A nanobody against Mut7-C ubiquitin

The surface we are covering belongs to Mut7-C ubiquitin from Desulfallaceae, in a sequence that may be one domain of the protein. It takes in a short strand, a neighboring helix and the loops around them, and our binder, a nanobody, meets it with all three CDR loops.

Here is the target: MSSTGIFSVDVDLGVVLAKLVKAPGYQKPKITVSLTGPVTICHLVDYLGIPREYISFVTVNSEKKDWASSLGPGDKIILFPYITGG

Here is the starting nanobody: QVQLVESGGGLVQAGGSLRLSCAASRRTFRGSDMAWFRQAPGKEREFVAKITVSGLRTTYGDSVKGRFTISRDNAEYLVYLQMDSLKPEDTAVYYCAATNIITLSVSEEYFDYWGQGTQVTVSS

Modelled complex:
Amino acid sequence: MSSTGIFSVDVDLGVVLAKLVKAPGYQKPKITVSLTGPVTICHLVDYLGIPREYISFVTVNSEKKDWASSLGPGDKIILFPYITGG
Amino acid sequence: QVQLVESGGGLVQAGGSLRLSCAASRRTFRGSDMAWFRQAPGKEREFVAKITVSGLRTTYGDSVKGRFTISRDNAEYLVYLQMDSLKPEDTAVYYCAATNIITLSVSEEYFDYWGQGTQVTVSS
């Protein structure tokens, strides 16, 4: 198993960001996607077609990560939107 | 069950145009990047074009860049390859392919679903 092999990650978009997903078949609050590396959080978000200005920050395995961070097998990714109304 | 079916191949004069179509099942189409590959007799299959699931990104092989355009019709589950300024060296069997793997690679090993191919012949 390597970062260049095929692996899966879980992405929690939440209801708000799920509505902004442009990629058909991925417009759900929680998704599992298959990847081959190296793929970054930036690549994943762009692939899904979510405008990055709506995302406040991202965690991977409960750790806040920058957009250039690479993803690995079994990563649990949460996208946090900006607080609505505020 | 066949998931990808190509059509639109044929014989065309050099300098001419042709549009290939690929019909996909709803399940395959909605979750997948779609691509075209081609194989000329005696040659390895080569990448032609890819369009991402969202339709926002396209990638082309160097030999077809500027002449071919890939597009997708999400309502009809169709992928197209518009081929302009055709040359005899474009003669090949053209294959539609699909992947649900998120990758920057265009290697054929990452594509799980393939059509049976459609012949394009470009005469001098």

Both the structures and the verdicts on binding come from computation, not experiment. Numbering runs sequentially along each chain, without an antibody scheme. Every mutation is in the nanobody, and each variant is built on and compared with the best design so far, which we call the template.

1. We begin in CDR2 with Val53→Ile, and predicted affinity is lower. Valine rests against the target's Ala23, Tyr26 and Tyr47. Isoleucine trades Tyr26 for Pro24, and the binder's Gly31 loses its backbone hydrogen bond to Tyr26. The extra carbon probably disturbs an already close fit.

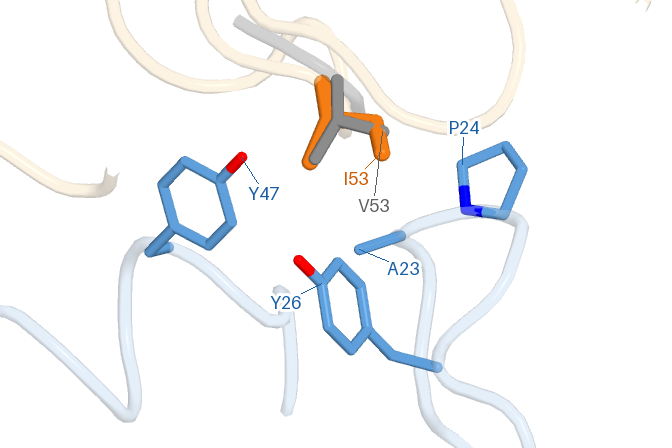
Val53→Ile beside Ala23, Pro24, Tyr26 and Tyr47, with the old side chain in gray, the new one in orange and target residues in blue. These views use one predicted model apiece and draw its polar contacts as dashes; the text counts only contacts that most of the models share.

2. Next door, Thr52→Leu leaves predicted binding essentially unchanged. Both side chains lie against the target's Tyr47, and the binder's Leu56 now reaches target Lys22. The threonine hydroxyl seems dispensable, but more hydrocarbon brings no clear benefit, so the template keeps Thr52.

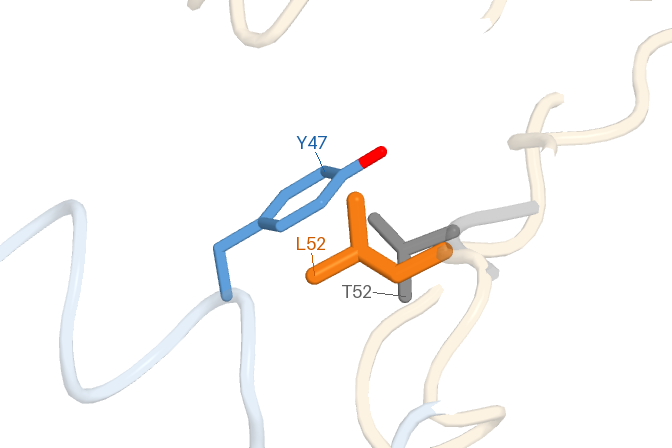
Thr52→Leu with the target's Tyr47.

3. In CDR3, Ile101→Leu gives a far poorer predicted binder. Isoleucine sits against the target's Ile6, Ser34, Leu35 and Thr36, whereas the leucine variant cannot be placed reliably on the target. The two residues are isomers, which points to shape: isoleucine branches at the beta carbon, next to the backbone, and leucine one carbon farther out.

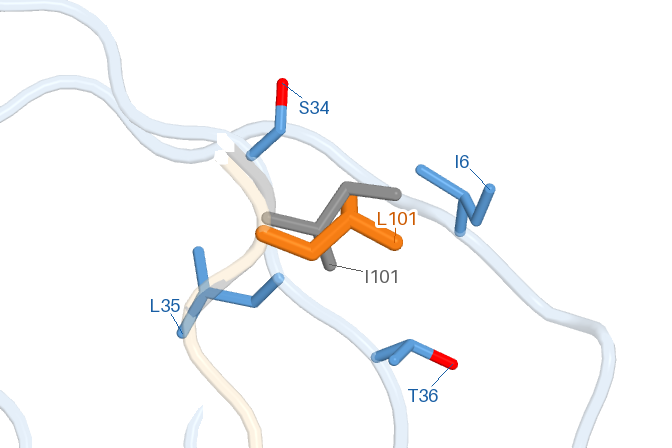
Ile101→Leu with the target's Ile6, Ser34, Leu35 and Thr36.

4. With Ile101→Thr, predicted affinity is much lower, and again no dependable binding mode emerges. Threonine keeps the beta branch, but it is smaller and brings a hydroxyl toward the target's nonpolar Ile6 and Leu35. Branching alone appears insufficient, and Ile101 stays.

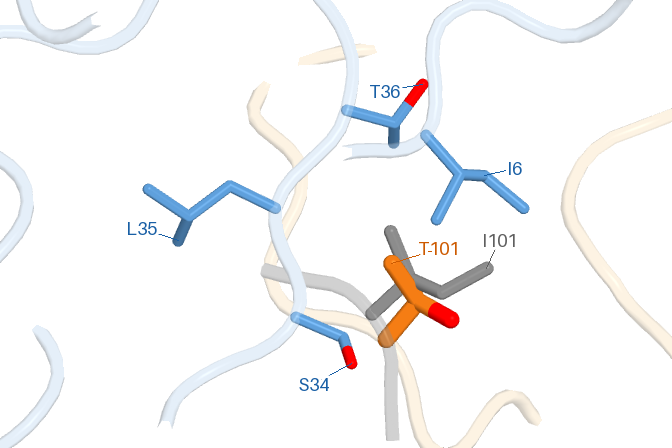
Ile101→Thr with the target's Ile6, Ser34, Leu35 and Thr36.

5. Pairing Arg30→Gln in CDR1 with Leu56→Ile in CDR2 makes predicted binding weaker. In the template, Arg30 leans on the target's Pro24, while Leu56 only grazes Lys22 and Gly49. The variant's position on the target is uncertain, so we have no new contacts to read and cannot say which mutation is responsible.

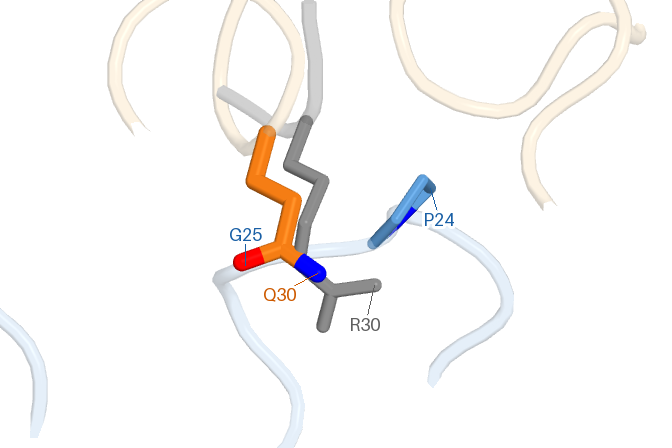
Arg30→Gln with the target's Pro24 and Gly25.

6. For Gly31→Ala in CDR1, predicted affinity is higher. Residue 31 keeps its backbone hydrogen bond to the target's Tyr26. Its neighbor Arg30 gains hydrogen bonds to the backbone of target Pro24 and Gly25, and Leu56 settles against target Lys22. Alanine allows fewer backbone conformations than glycine, so it may steady CDR1 in a shape that suits this target loop. This variant becomes the template.

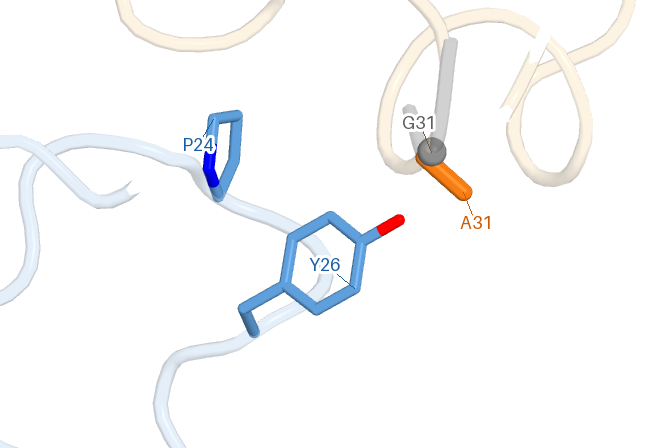
Gly31→Ala with the target's Pro24 and Tyr26.

7. Back in CDR2, Ser54→Tyr is a poorer predicted binder. Serine touches the target's Lys22 and Ala23. Tyrosine keeps those contacts, extends to Tyr47 and Gly49, and hydrogen-bonds to the backbone of Asp46. The binder's Arg57 also gains a salt bridge to Asp46, and its Tyr110 a hydrogen bond to the backbone of target Thr4. However, Val53 parts from target Tyr26 and Leu56 from Lys22. The ring may win its contacts by displacing its neighbors, and we keep serine.

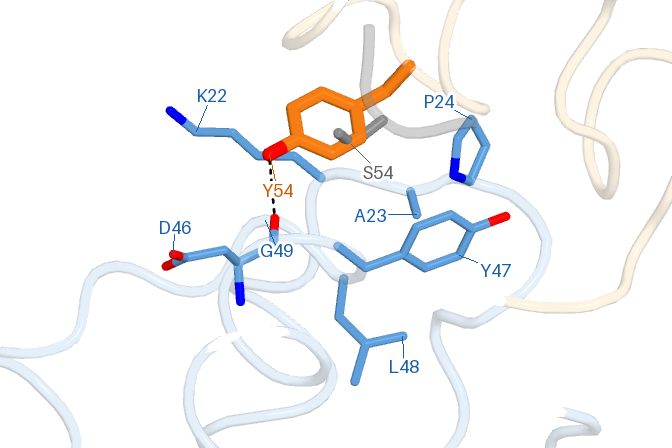
Ser54→Tyr among the target's Lys22, Ala23, Pro24, Asp46, Tyr47, Leu48 and Gly49.

8. Ile101→Val leaves predicted affinity about level. Valine covers the target's Ile6, Ser34 and Leu35 just as isoleucine does in this template, and the binder's Arg57 bridges to Asp46. Set beside leucine and threonine, this suggests that the site needs a side chain that is both beta-branched and nonpolar. With no clear gain, the template retains Ile101.

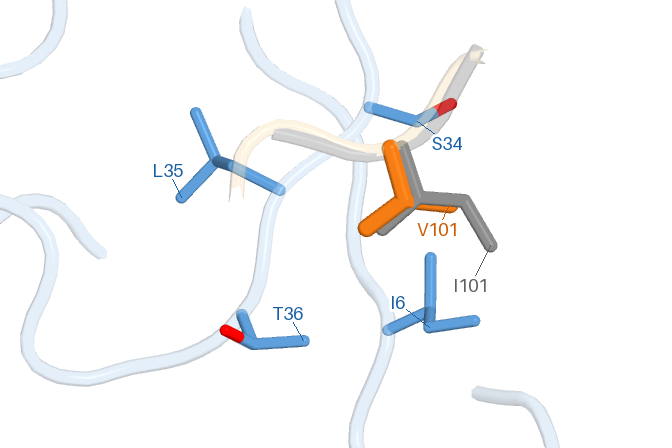
Ile101→Val with the target's Ile6, Ser34, Leu35 and Thr36.

9. Farther along CDR3 we make Tyr110→Ser, and predicted binding is weaker. Tyrosine lies against the target's Ile6 and Thr36, while serine holds no lasting contact. Both carry a hydroxyl, so it is probably the reach and broad face of the ring that we miss. Tyr110 remains.

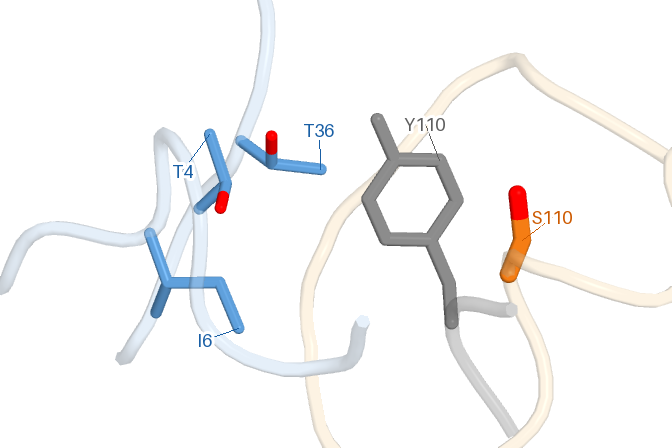
Tyr110→Ser with the target's Thr4, Ile6 and Thr36.

10. Ile102→Met, also in CDR3, is a far better predicted binder. Both residues form backbone-to-backbone hydrogen bonds with the target's Ser34 and Thr36, and both touch Leu35 and Tyr47. Methionine gives up Val33 but reaches Val39 and the helix residues His43 and Leu44. Its long, flexible side chain seems to fill the largely nonpolar space between strand and helix more fully. Elsewhere, the binder's Leu104 meets Val39 and Arg57 pairs with Asp46, although Ala31 loses its hydrogen bond to Tyr26 and Asp33 lets go of Tyr47. We carry Met102 into the template.

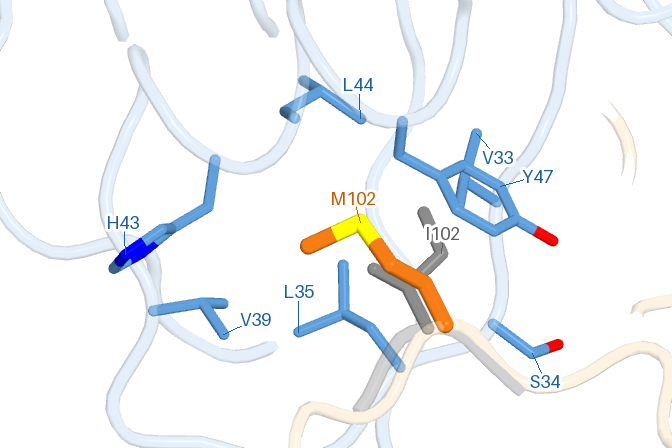
Ile102→Met among the target's Val33, Ser34, Leu35, Val39, His43, Leu44 and Tyr47.

11. When Ser54→Glu and Leu56→Thr come together in CDR2, predicted binding is much weaker. Glutamate keeps serine's contacts with the target's Lys22 and Ala23 and adds Gly49, but forms no salt bridge with the lysine. Threonine loses leucine's contact with Lys22. An unpaired charge or the lost nonpolar contact could be the cause, and this variant cannot separate them. Neither mutation is kept.

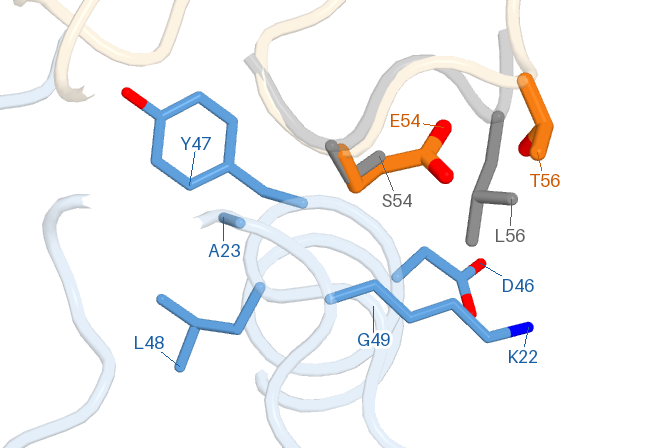
Ser54→Glu and Leu56→Thr with the target's Lys22, Ala23, Asp46, Tyr47, Leu48 and Gly49.

12. Now we combine Asn100→Arg and Leu104→Gln in CDR3, and predicted affinity is higher. Residue 100 only brushes the target's Tyr26 and Ser34 in either form, and loses a faint contact with Tyr47. Leu104 rests on Val39 and His43, whereas glutamine merely skims Thr36 and His43. These contacts do not explain the gain. It may be indirect, since the binder's Asp33 and Thr52 return to target Tyr47, Asp33 with a hydrogen bond. Neither mutation can take the credit alone, and both enter the template.

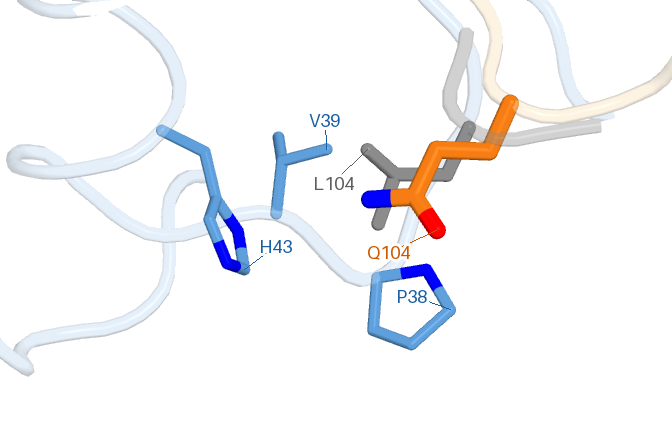
Leu104→Gln with the target's Pro38, Val39 and His43.

13. With Met102→Gln, we have a far poorer predicted binder. Glutamine touches the target's Val33 and Tyr47 but loses Leu35, Val39, His43 and Leu44. The backbone hydrogen bond to Ser34 survives, and the one to Thr36 does not. Glutamine is nearly as long as methionine, so its polar amide is the likely mismatch for this greasy space. Met102 stays.

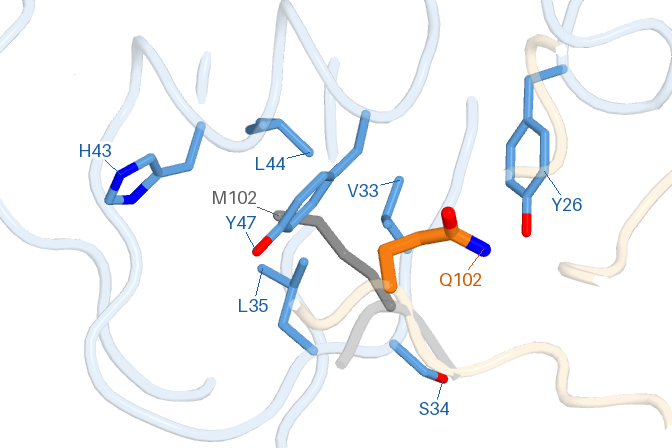
Met102→Gln among the target's Tyr26, Val33, Ser34, Leu35, His43, Leu44 and Tyr47.

14. Reversing a charge in CDR3 with Glu109→Arg leaves predicted binding much as it was. Glutamate only flits past the target's Met1 and Ser2, and arginine finds no stable partner. Charge seems to matter little at this edge of the interface, and the template keeps Glu109.

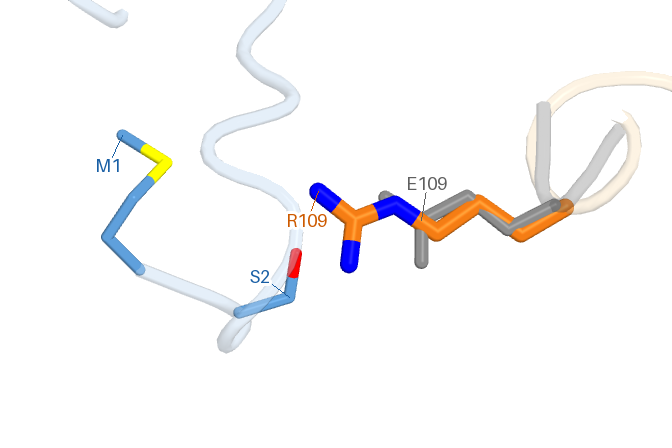
Glu109→Arg with the target's Met1 and Ser2.

15. For Tyr110→Gly, predicted affinity is lower. As with serine, the contacts with the target's Ile6 and Thr36 vanish. The binder's Thr103 also leaves Thr36, Thr52 leaves Tyr47, and Ser54 loses a hydrogen bond to the Tyr47 backbone. Both substitutions point to the missing ring, and glycine may loosen the loop as well. We keep tyrosine.

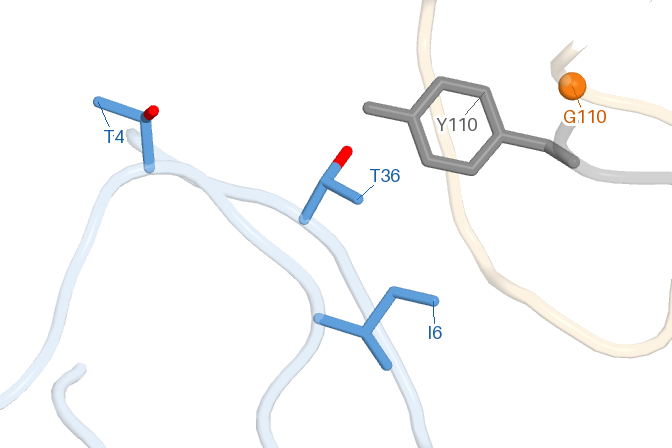
Tyr110→Gly with the target's Thr4, Ile6 and Thr36.

16. Arg57→Asp in CDR2, together with Arg100→Trp in CDR3, gives weaker predicted binding. Arg57 forms a salt bridge with the target's Asp46, while aspartate brings a like charge and makes no persistent contact. Tryptophan, for all its size, only grazes target Tyr26, Ser34 and Tyr47. The binder's Met102 gains target Val33, but Thr52 and Ser54 lose their hold on Tyr47. The broken salt bridge is a plausible cause, though tryptophan may contribute. The template stands.

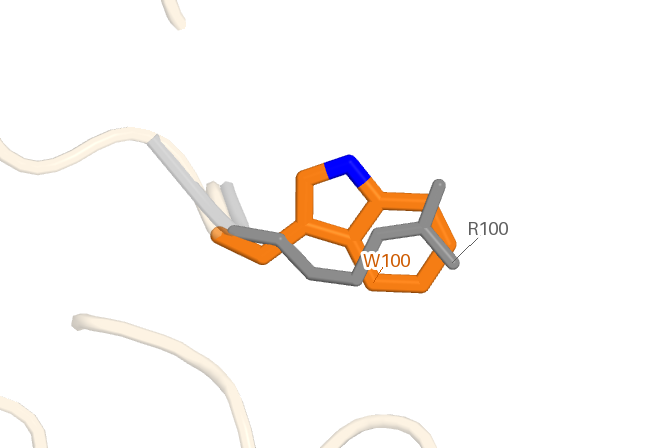
Arg100→Trp, with no target residue close enough to be drawn.

The best design overall is variant 12, carrying Gly31→Ala, Ile102→Met, Asn100→Arg and Leu104→Gln. Its predicted binding is far stronger than that of the starting nanobody, and its interface is modelled with confidence.

Here is its sequence: QVQLVESGGGLVQAGGSLRLSCAASRRTFRASDMAWFRQAPGKEREFVAKITVSGLRTTYGDSVKGRFTISRDNAEYLVYLQMDSLKPEDTAVYYCAATRIMTQSVSEEYFDYWGQGTQVTVSS

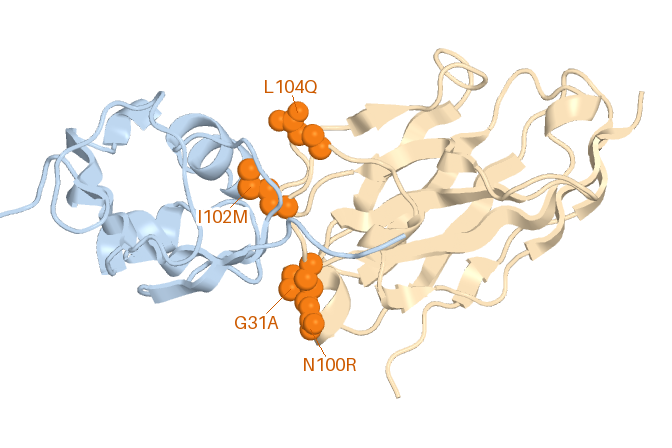
The whole final complex, with the target in pale blue, the binder in pale orange and the side chains that differ from the start as orange spheres.

So what does this target want? The predictions favor a CDR3 that pairs its backbone with the target's Ser34 and Thr36 and places a long, flexible, nonpolar side chain, methionine, at binder position 102, between strand and helix. Beside it, they favor nonpolar, beta-branched isoleucine or valine at 101 and the tyrosine ring at 110, both against target Ile6. Arginine at 100 and glutamine at 104 are supported only as a pair.

In the other loops, the predictions favor alanine over glycine at 31, valine over isoleucine at 53, and serine over tyrosine at 54. The favored design also holds Asp33 and Thr52 against target Tyr47, Arg30 on Pro24, Leu56 on Lys22 and Arg57 opposite Asp46, although the mutations at 30, 56 and 57 are never tested alone and Asp33 is never varied. Positions 52 and 109 tolerate the substitutions we try.

The predictions warn against polar side chains at 101 and 102, leucine at 101, tiny residues at 110, added bulk at 53 or 54, and Glu54 combined with Thr56.